# Shaping a helical minibinder for yeast PET54

Target, protein PET54 from Saccharomyces cerevisiae: MKASSKAIKLVLDHLKSTGRVLGSVESGNSATISEKTASVNKQQQLQEKKPSVLQYRSYNPYLVKEDFLSILPENLYKKRGQFTNELDFQLMKVRDPKYFQFKDQYYLFFNDYNSLTEYIKLTKHSRINKIRVKMTPLAQPLPTLLTKLQRYSKNLYNAFRSSEQYFEGLNEKVDVSGEFTTNQLRSILDSVEEIENKSVLVWNIPTKLRSHDILNYFWFYNIRSSFKIYWDDEMKRNLRFISFENSHDAYRFKRNYHGLLAKELLTLSEKGDAADYSLEMDDSKILIEHLSE

Starting binder, 102 residues: SDEVRYLLERARFLLFYAQWLIRFAEYFADQGDYEEAIELFNEALEILERALDLLDRARKKAEELGDPSLAEKIRDLMKEARERLEEAEELIQRAEQKLKEK

Computed backbone of the complex, before any changes:
């Protein structure tokens, strides 16, 4: 019976909507921008160097590109070739650059501003999962956006390579002087997507397991890098970054271990010692997020 | 100051973790496993209470350093965290009621 599950989901969605953290500052929504002309729009774009990026705020971390395509009018949606050429965009889940945690927002990167404005026009009355969409052009200047993306990209790339590079790189300055180009933006987005496809965040792997233990226990998965991003000794909770040589192993790892008890994870390992396993394990669940989904 | 920044960083980490616990509780509740959902909600409550303690300590330190603007921002975040905590307590009560109905 699923009726109680739906009611619980609605209450949980409300709880998620009110559970913003300090780093999740919502931008104000001004819906009164209706007086601009075509000539003014061109002048603004040249003078302000606005990126062709839409911001969509949502507490749902599971949205994919199809969710944003499916809200277009049906006749335009079913002509995929035309949408690919005119309204093509790249979707990015916005994440904190230190802990890679979802920040309750998505960016849609369009090829040009006309495509952005047409998407807004076509979707202004649409809903995703019964929630009215509100697509807001990103107000930040292009250099500010570039700096944020470069910081995220650099931290992610360093984490993908090793713990040492990640931690050494956290305080390194990101130099983004000069104008941002469309080719550089695309290159950054593509490299981020490639790494995210091969990476997971894992809560609650037992704190006694070192990086070499992880590599040995999960040798089937071609793990590239594994280390704790953060740990809290008082609460005994940790967040681990794990990257893989390919995306298939990242998906397979999540499929096999998400939601398992930490002690059960060690029992499934070829190198698990049952006596050592039972001595200090708590009942924490292994919680896994794949960065691309 | 370094102490306020440290306390805020710890609180932010715990708030992220509490959010993930709630997401996983939603997963188990969708499967009809209300016992597991309640366990995760109760852990989220414990984590939220600890985050509130860290935020309160950070607020007091910001006031000692003469930064009332920062203290006010921390107070606002504490209010939001308390609202989440109260809502989680309501979810636990509802899930317990659903479990008893079986």
């Amino acid at each position: 019976m699923k009726a109680s599950s739906k009611a619980i989901k609605l209450v949980l969605d409300h709880l998620k909507s009110t559970g913003r953290v300090l780093g999740s500052v919502e931008s104000g929504n001004s819906a009164t921008i209706s007086e601009k002309t075509a000539s003014v729009n061109k002048q603004q774009q040249l003078q302000e160097k606005k990126p062709s990026v839409l911001q969509y705020r949502s507490y749902n971390p599971y949205l994919v590109k199809e969710d944003f395509l499916s809200i277009l009018p049906e006749n335009l949606y079913k002509k995929r070739g035309q949408f690919t050429n005119e309204l093509d965009f790249q979707l990015m889940k916005v994440r904190d650059p230190k802990y890679f945690q979802f920040k309750d927002q998505y960016y849609l990167f369009f090829n040009d501003y006309n495509s952005l404005t047409e998407y807004i026009k076509l979707t202004k009355h649409s809903r995703i999962n019964k929630i009215r969409v509100k697509m807001t052009p990103l107000a930040q200047p292009l250099p500010t956006l570039l700096t944020k993306l470069q910081r995220y990209s650099k931290n992610l790339y360093n984490a993908f390579r090793s713990s040492e590079q990640y931690f050494e790189g956290l305080n390194e300055k990101v130099d983004v002087s000069g104008e941002f180009t469309t080719n550089q933006l695309r290159s950054i987005l593509d490299s981020v997507e490639e790494i995210e496809n091969k990476s997971v965040l894992v809560w609650n792997i037992p704190t006694k397991l070192r990086s070499h233990d992880i590599l040995n226990y999960f040798w089937f998965y071609n793990i590239r890098s594994s280390f704790k991003i953060y740990w809290d000794d008082e609460m005994k909770r940790n967040l681990r970054f794990i990257s893989f040589e390919n995306s298939h192993d990242a998906y397979r790892f999540k499929r096999n271990y998400h939601g398992l008890l930490a002690k059960e994870l060690l029992t499934l390992s070829e190198k698990g010692d049952a006596a050592d396993y039972s001595l200090e394990m708590d009942d924490s669940k292994i919680l896994i997020e794949h960065l691309s989904e | 100051s370094d102490e306020v920044r440290y306390l805020l960083e710890r609180a932010r980490f715990l708030l992220f973790y509490a959010q993930w616990l709630i997401r996983f509780a939603e997963y188990f509740a969708d499967q009809g496993d209300y016992e597991e959902a309640i366990e995760l909600f109760n852990e989220a409550l414990e984590i939220l209470e600890r985050a509130l303690d860290l935020l309160d300590r950070a607020r007091k330190k910001a006031e000692e350093l003469g930064d009332p603007s920062l203290a006010e921002k921390i107070r606002d975040l504490m209010k939001e965290a308390r609202e989440r905590l109260e809502e989680a307590e309501e979810l636990i009560q509802r899930a317990e009621q659903k479990l008893k109905e079986k």

The binder lays helix 1 across strands and loops of PET54. This site combines aromatic and aliphatic target residues, including Tyr99, Trp203, Tyr230 and Leu287, with charged ones such as Lys98, Asp104 and Asp232. Binder helix 2 adds salt bridges to target Glu234, Arg237 and Lys285.

Every structure and binding outcome here is computed rather than measured. Each step is compared with the reference, the best design so far.

## Step 1: Phe28Leu/Arg57Gln/Arg84Lys

Problem: What follows from one substitution in each of three helices?

Solution: The set is predicted to be tolerated, and the reference stays. Binder position 28 loses a marginal contact with target Lys285, while position 57 remains without a steady partner. Binder Lys84 rests against target Arg20, where like charges may offset the added packing.

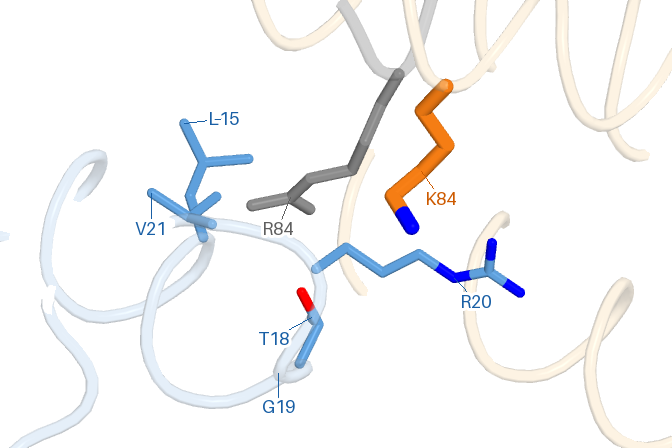
Arg84Lys, with the old side chain gray, the new one orange, and target residues including Arg20 and Val21 blue. Each close-up shows one of several predicted models, with close polar atoms joined by dashes; a bond that most other predictions lack is treated as absent in the text.

## Step 2: Phe13Trp/Arg23Glu/Arg84Asn

Problem: How do a larger ring, a reversed charge and a short amide fare together?

Solution: They are predicted to be severely damaging and are discarded. In the reference, binder Phe13 nestles among target Trp203, Tyr230 and Leu239, and binder Arg23 pairs with target Asp104. The variant cannot be placed reliably, so crowding by the indole and repulsion between acids are only plausible causes.

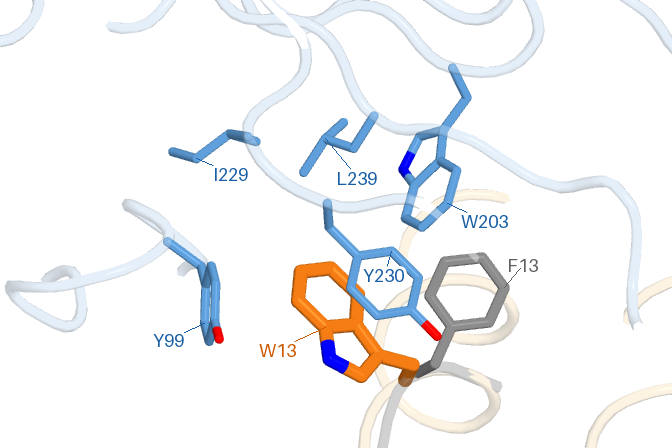
Phe13Trp with target Trp203, Tyr230 and Leu239, the old binder overlaid on the new pose.

## Step 3: Tyr27Gln/Arg50Lys

Problem: What happens when a ring becomes an amide and one base replaces another?

Solution: The pair is predicted to stabilize the complex greatly and becomes the reference. Binder Tyr27 has no steady partner, whereas Gln27 lies against target Tyr62 and hydrogen-bonds to it. Binder Lys50 preserves the arginine's salt bridge to target Glu234 and its contact with target Met235. The new polar contact is an attractive explanation, but the binder also shifts, and neither substitution is tested alone.

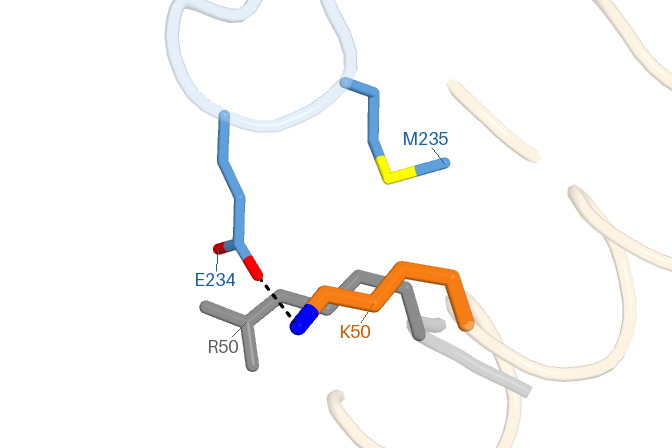
Arg50Lys beside target Glu234 and Met235.

## Step 4: Phe16Tyr/Gln27Glu

Problem: What do an added hydroxyl and a negative charge do on helix 1?

Solution: Predicted stability hardly changes, so neither is kept. Binder Phe16 touches target Tyr99 and Gln101. Tyr16 instead meets target Gln101, Phe102 and Trp203, hydrogen-bonding to the target's Glu289 and Phe102 backbone. Binder Glu27 retains the bond to target Tyr62. Packing lost by binder Phe13 may cancel the gains.

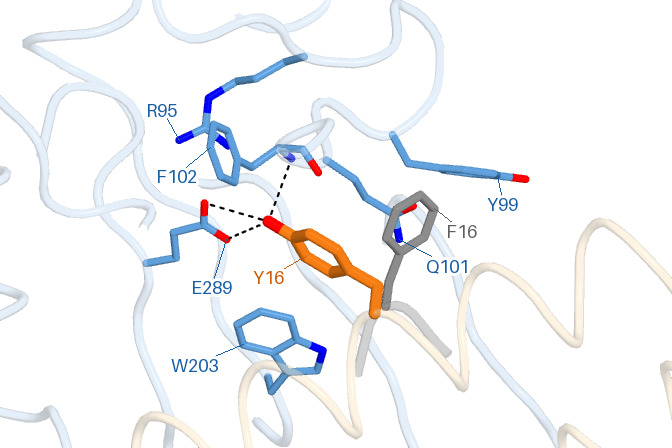
Phe16Tyr among target Gln101, Phe102, Trp203 and Glu289.

## Step 5: Phe16Tyr/Leu91Arg

Problem: How does this tyrosine behave alongside an arginine on helix 3?

Solution: The combination is predicted to be neutral, leaving the reference in place. Binder Tyr16 keeps the phenylalanine's partners and adds target Trp203, this time without hydrogen bonds. Binder position 91 makes no lasting target contact as either residue.

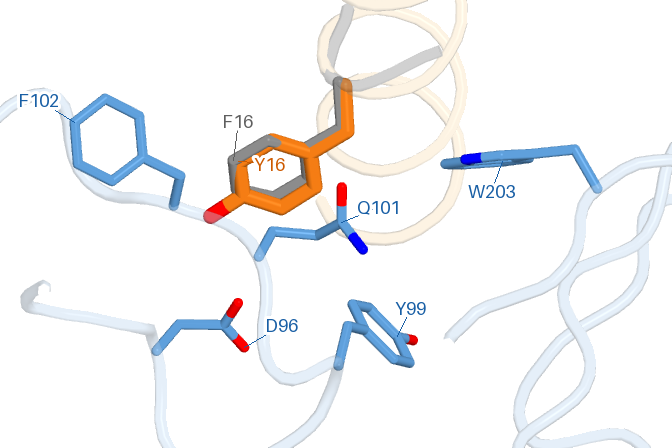
Phe16Tyr near target Tyr99, Gln101 and Trp203.

## Step 6: Arg12His/Phe16Tyr

Problem: What if the tyrosine comes with a histidine one turn away?

Solution: This pair is predicted to destabilize the complex and is dropped. Binder position 12, previously free, now touches target Leu22. Binder Tyr16 leaves target Tyr99 for target Leu12 and Lys16, while binder Phe13 loses target Trp203. The rearrangement suggests that this combination seats helix 1 less well.

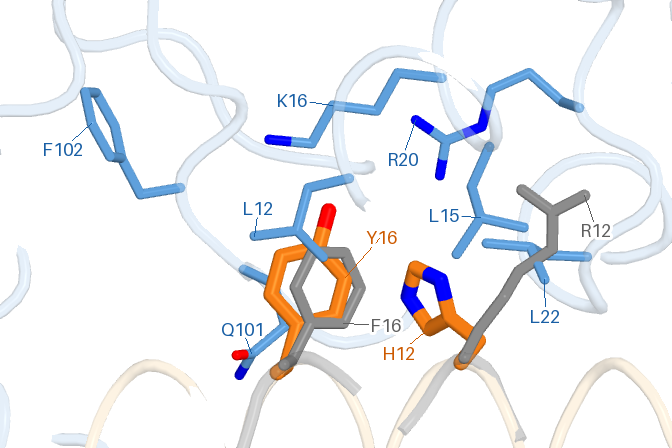
Arg12His/Phe16Tyr with target Leu12, Lys16, Leu22 and Gln101, the old binder overlaid on the new pose.

## Step 7: Phe16Tyr

Problem: What does the tyrosine do alone?

Solution: It is predicted to be tolerated, without displacing the reference. Its hydrogen bonds to target Glu289 and the Phe102 backbone return, but binder Gln19 loses its bond to target Asp104. New hydrogen bonds need not yield a net gain, perhaps because polar groups must give up water to form them.

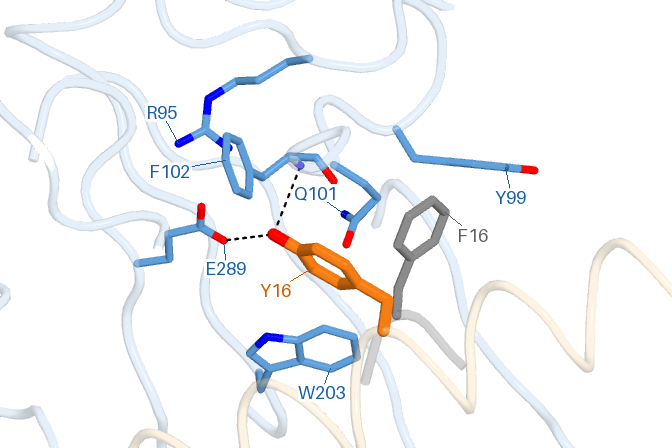
Phe16Tyr with target Gln101, Phe102, Trp203 and Glu289.

## Step 8: Phe16Tyr/Leu77Glu

Problem: How does the tyrosine fare with an acid on helix 3?

Solution: The pair is predicted to be slightly advantageous, and both enter the reference. Binder Tyr16 has the same partners as in step 7, and binder Tyr17 regains a hydrogen bond to target Arg237. The comparison with step 7 points to binder Glu77, yet neither it nor the leucine holds a target contact, so direct contacts do not explain the gain.

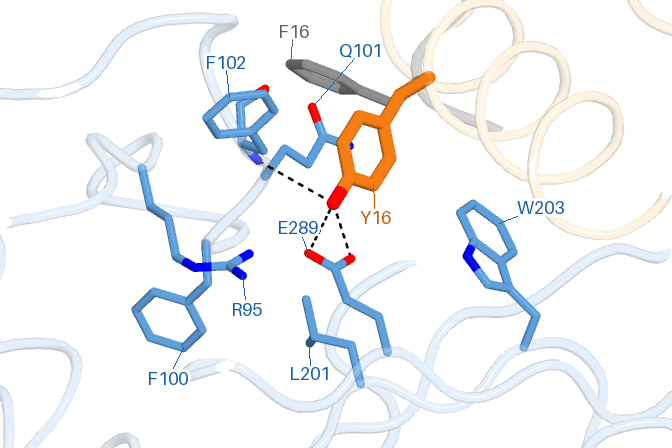
Phe16Tyr surrounded by target Gln101, Phe102, Trp203 and Glu289.

## Step 9: Arg12His/Gln27Glu/Glu39Arg/Glu87Leu

Problem: What comes of redistributing charge over four positions?

Solution: No appreciable change in stability is predicted, and the reference stands. Binder His12 grazes target Gln101, and binder Glu27, like the glutamine, only brushes target Tyr62 and His258. Binder Arg39 approaches the like-charged target Lys285, while binder position 87 stays off the interface.

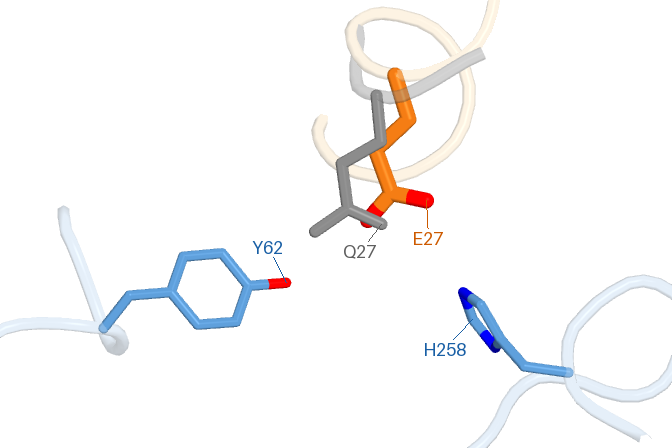
Gln27Glu near target Tyr62 and His258.

## Step 10: Gln27Glu/Glu87Leu

Problem: How do just these two of the four perform?

Solution: They are predicted to stabilize the complex slightly and are carried forward. Binder Glu27 turns a glancing contact with target Tyr62 into a hydrogen bond, while binder Leu87, like the glutamate it replaces, has no steady partner. A carboxylate suits a tyrosine hydroxyl, but the same bond accompanies no gain in step 4, so credit remains uncertain.

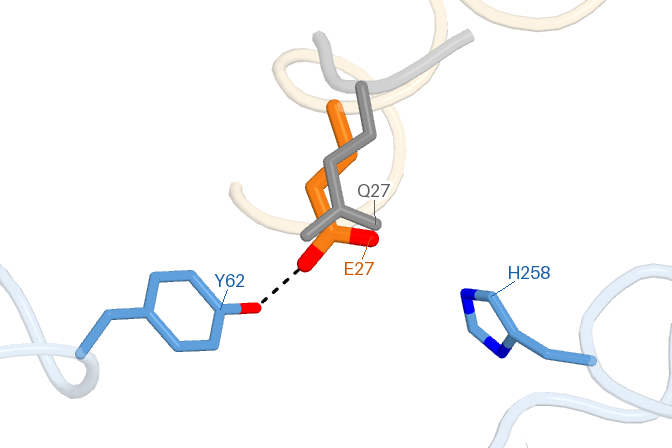
Gln27Glu with target Tyr62 and His258.

## Step 11: Phe28Leu

Problem: Does the ring at binder position 28 matter?

Solution: Its replacement is predicted to be tolerated, though it is not adopted. The phenylalanine merely skims target Gly259 and the leucine makes no steady contact, suggesting a peripheral position.

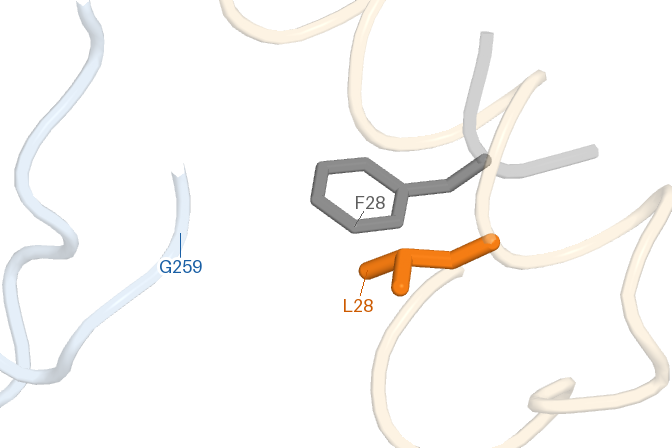
Phe28Leu near target Gly259.

## Step 12: Arg12His/Leu91Arg

Problem: What results from removing one arginine and adding another elsewhere?

Solution: The predicted effect is neutral, and the reference is unchanged. Neither original residue engages the target steadily. Afterwards, binder His12 just reaches target Gln101 and binder Arg91 remains unpartnered.

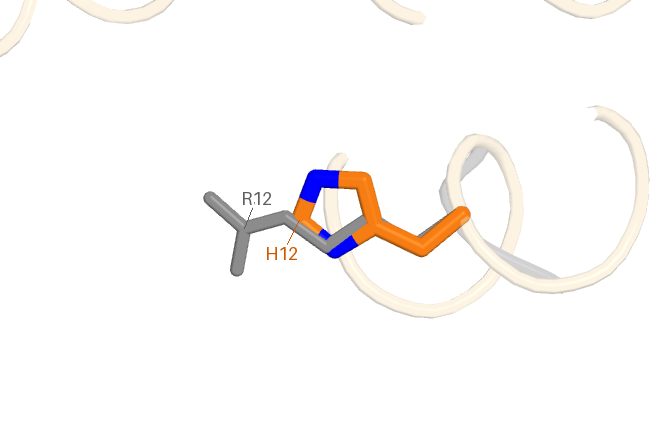
Arg12His, with no target residue close enough to draw.

## Step 13: Glu39Arg

Problem: What does a single charge reversal on helix 2 do?

Solution: It is predicted to be tolerated, and the reference keeps its glutamate. Binder Glu39 forms a salt bridge with target Lys285, whereas Arg39 puts a like charge nearby. The bridge may contribute little, or new packing by binder Phe13 and Tyr17 in the shifted complex may compensate.

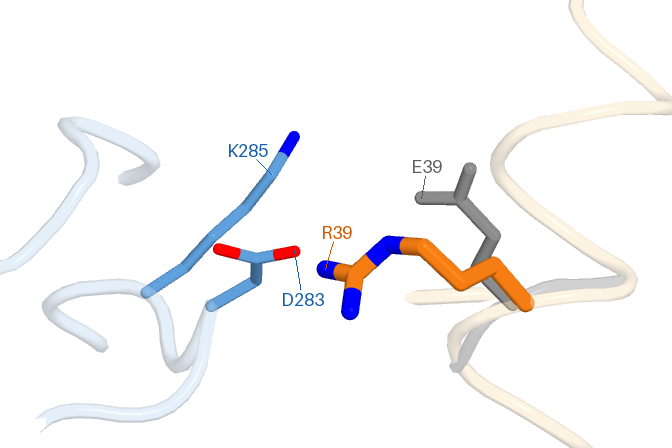
Glu39Arg with target Asp283 and Lys285, the old binder overlaid on the new pose.

## Step 14: Tyr17Val/Trp20Arg/Ile47Met

Problem: What happens when two rings on helix 1 and an isoleucine on helix 2 are replaced?

Solution: The trio is predicted to destabilize the complex severely and is rejected. In the reference, binder Tyr17 lies against target Trp203 and Arg237 and hydrogen-bonds to target Asn204. Binder Trp20 touches target Pro61 and bonds to target Glu289, while binder Ile47 scarcely meets target Met235. The variant has no reliable placement. Losing the rings is a likely cause, though no substitution is isolated.

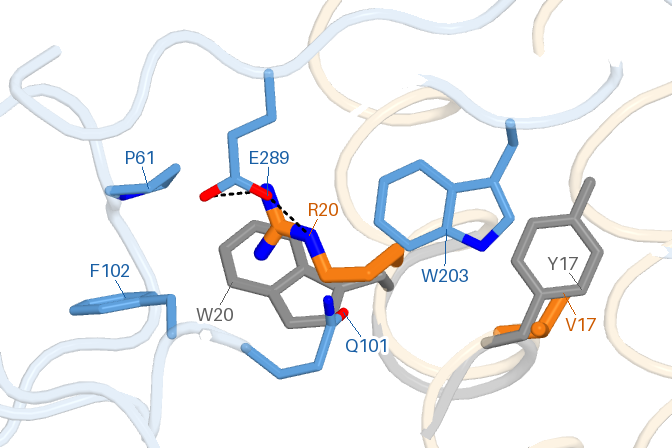
Tyr17Val/Trp20Arg with target Pro61, Trp203 and Glu289, the old binder overlaid on the new pose.

## What PET54 wants from a binder

The best design comes from step 10. It carries Phe16Tyr/Tyr27Glu/Arg50Lys/Leu77Glu/Glu87Leu and is predicted to form a far more stable complex than the start, with a confidently modelled interface.

Final binder: SDEVRYLLERARFLLYYAQWLIRFAEEFADQGDYEEAIELFNEALEILEKALDLLDRARKKAEELGDPSLAEKIRDEMKEARERLELAEELIQRAEQKLKEK

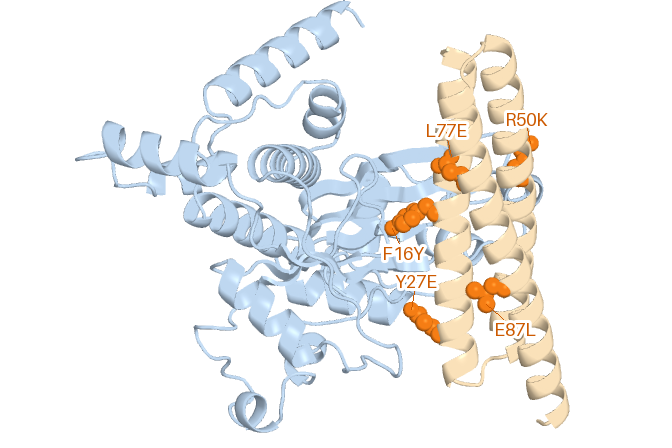
The final complex, with the target pale blue, the binder pale orange and side chains that differ from the start as orange spheres.

The predictions favor an aromatic face on binder helix 1. Its Phe13, Tyr16 and Tyr17 gather around target Trp203, its Trp20 meets target Pro61 and Glu289, and its Phe24 covers target His258 and Leu287. Binder position 16 accepts phenylalanine or tyrosine, and the better designs carry glutamine or glutamate at 27, within reach of target Tyr62.

Complementary charges border this face. Binder Arg10, Arg23 and Lys50 meet target acids, while binder Glu9 and Glu43 meet target Lys98 and Arg237, respectively. Binder positions 28, 39 and 91 appear permissive.

The predictions argue against combinations that enlarge binder Phe13 while making position 23 acidic, or that strip the rings from positions 17 and 20.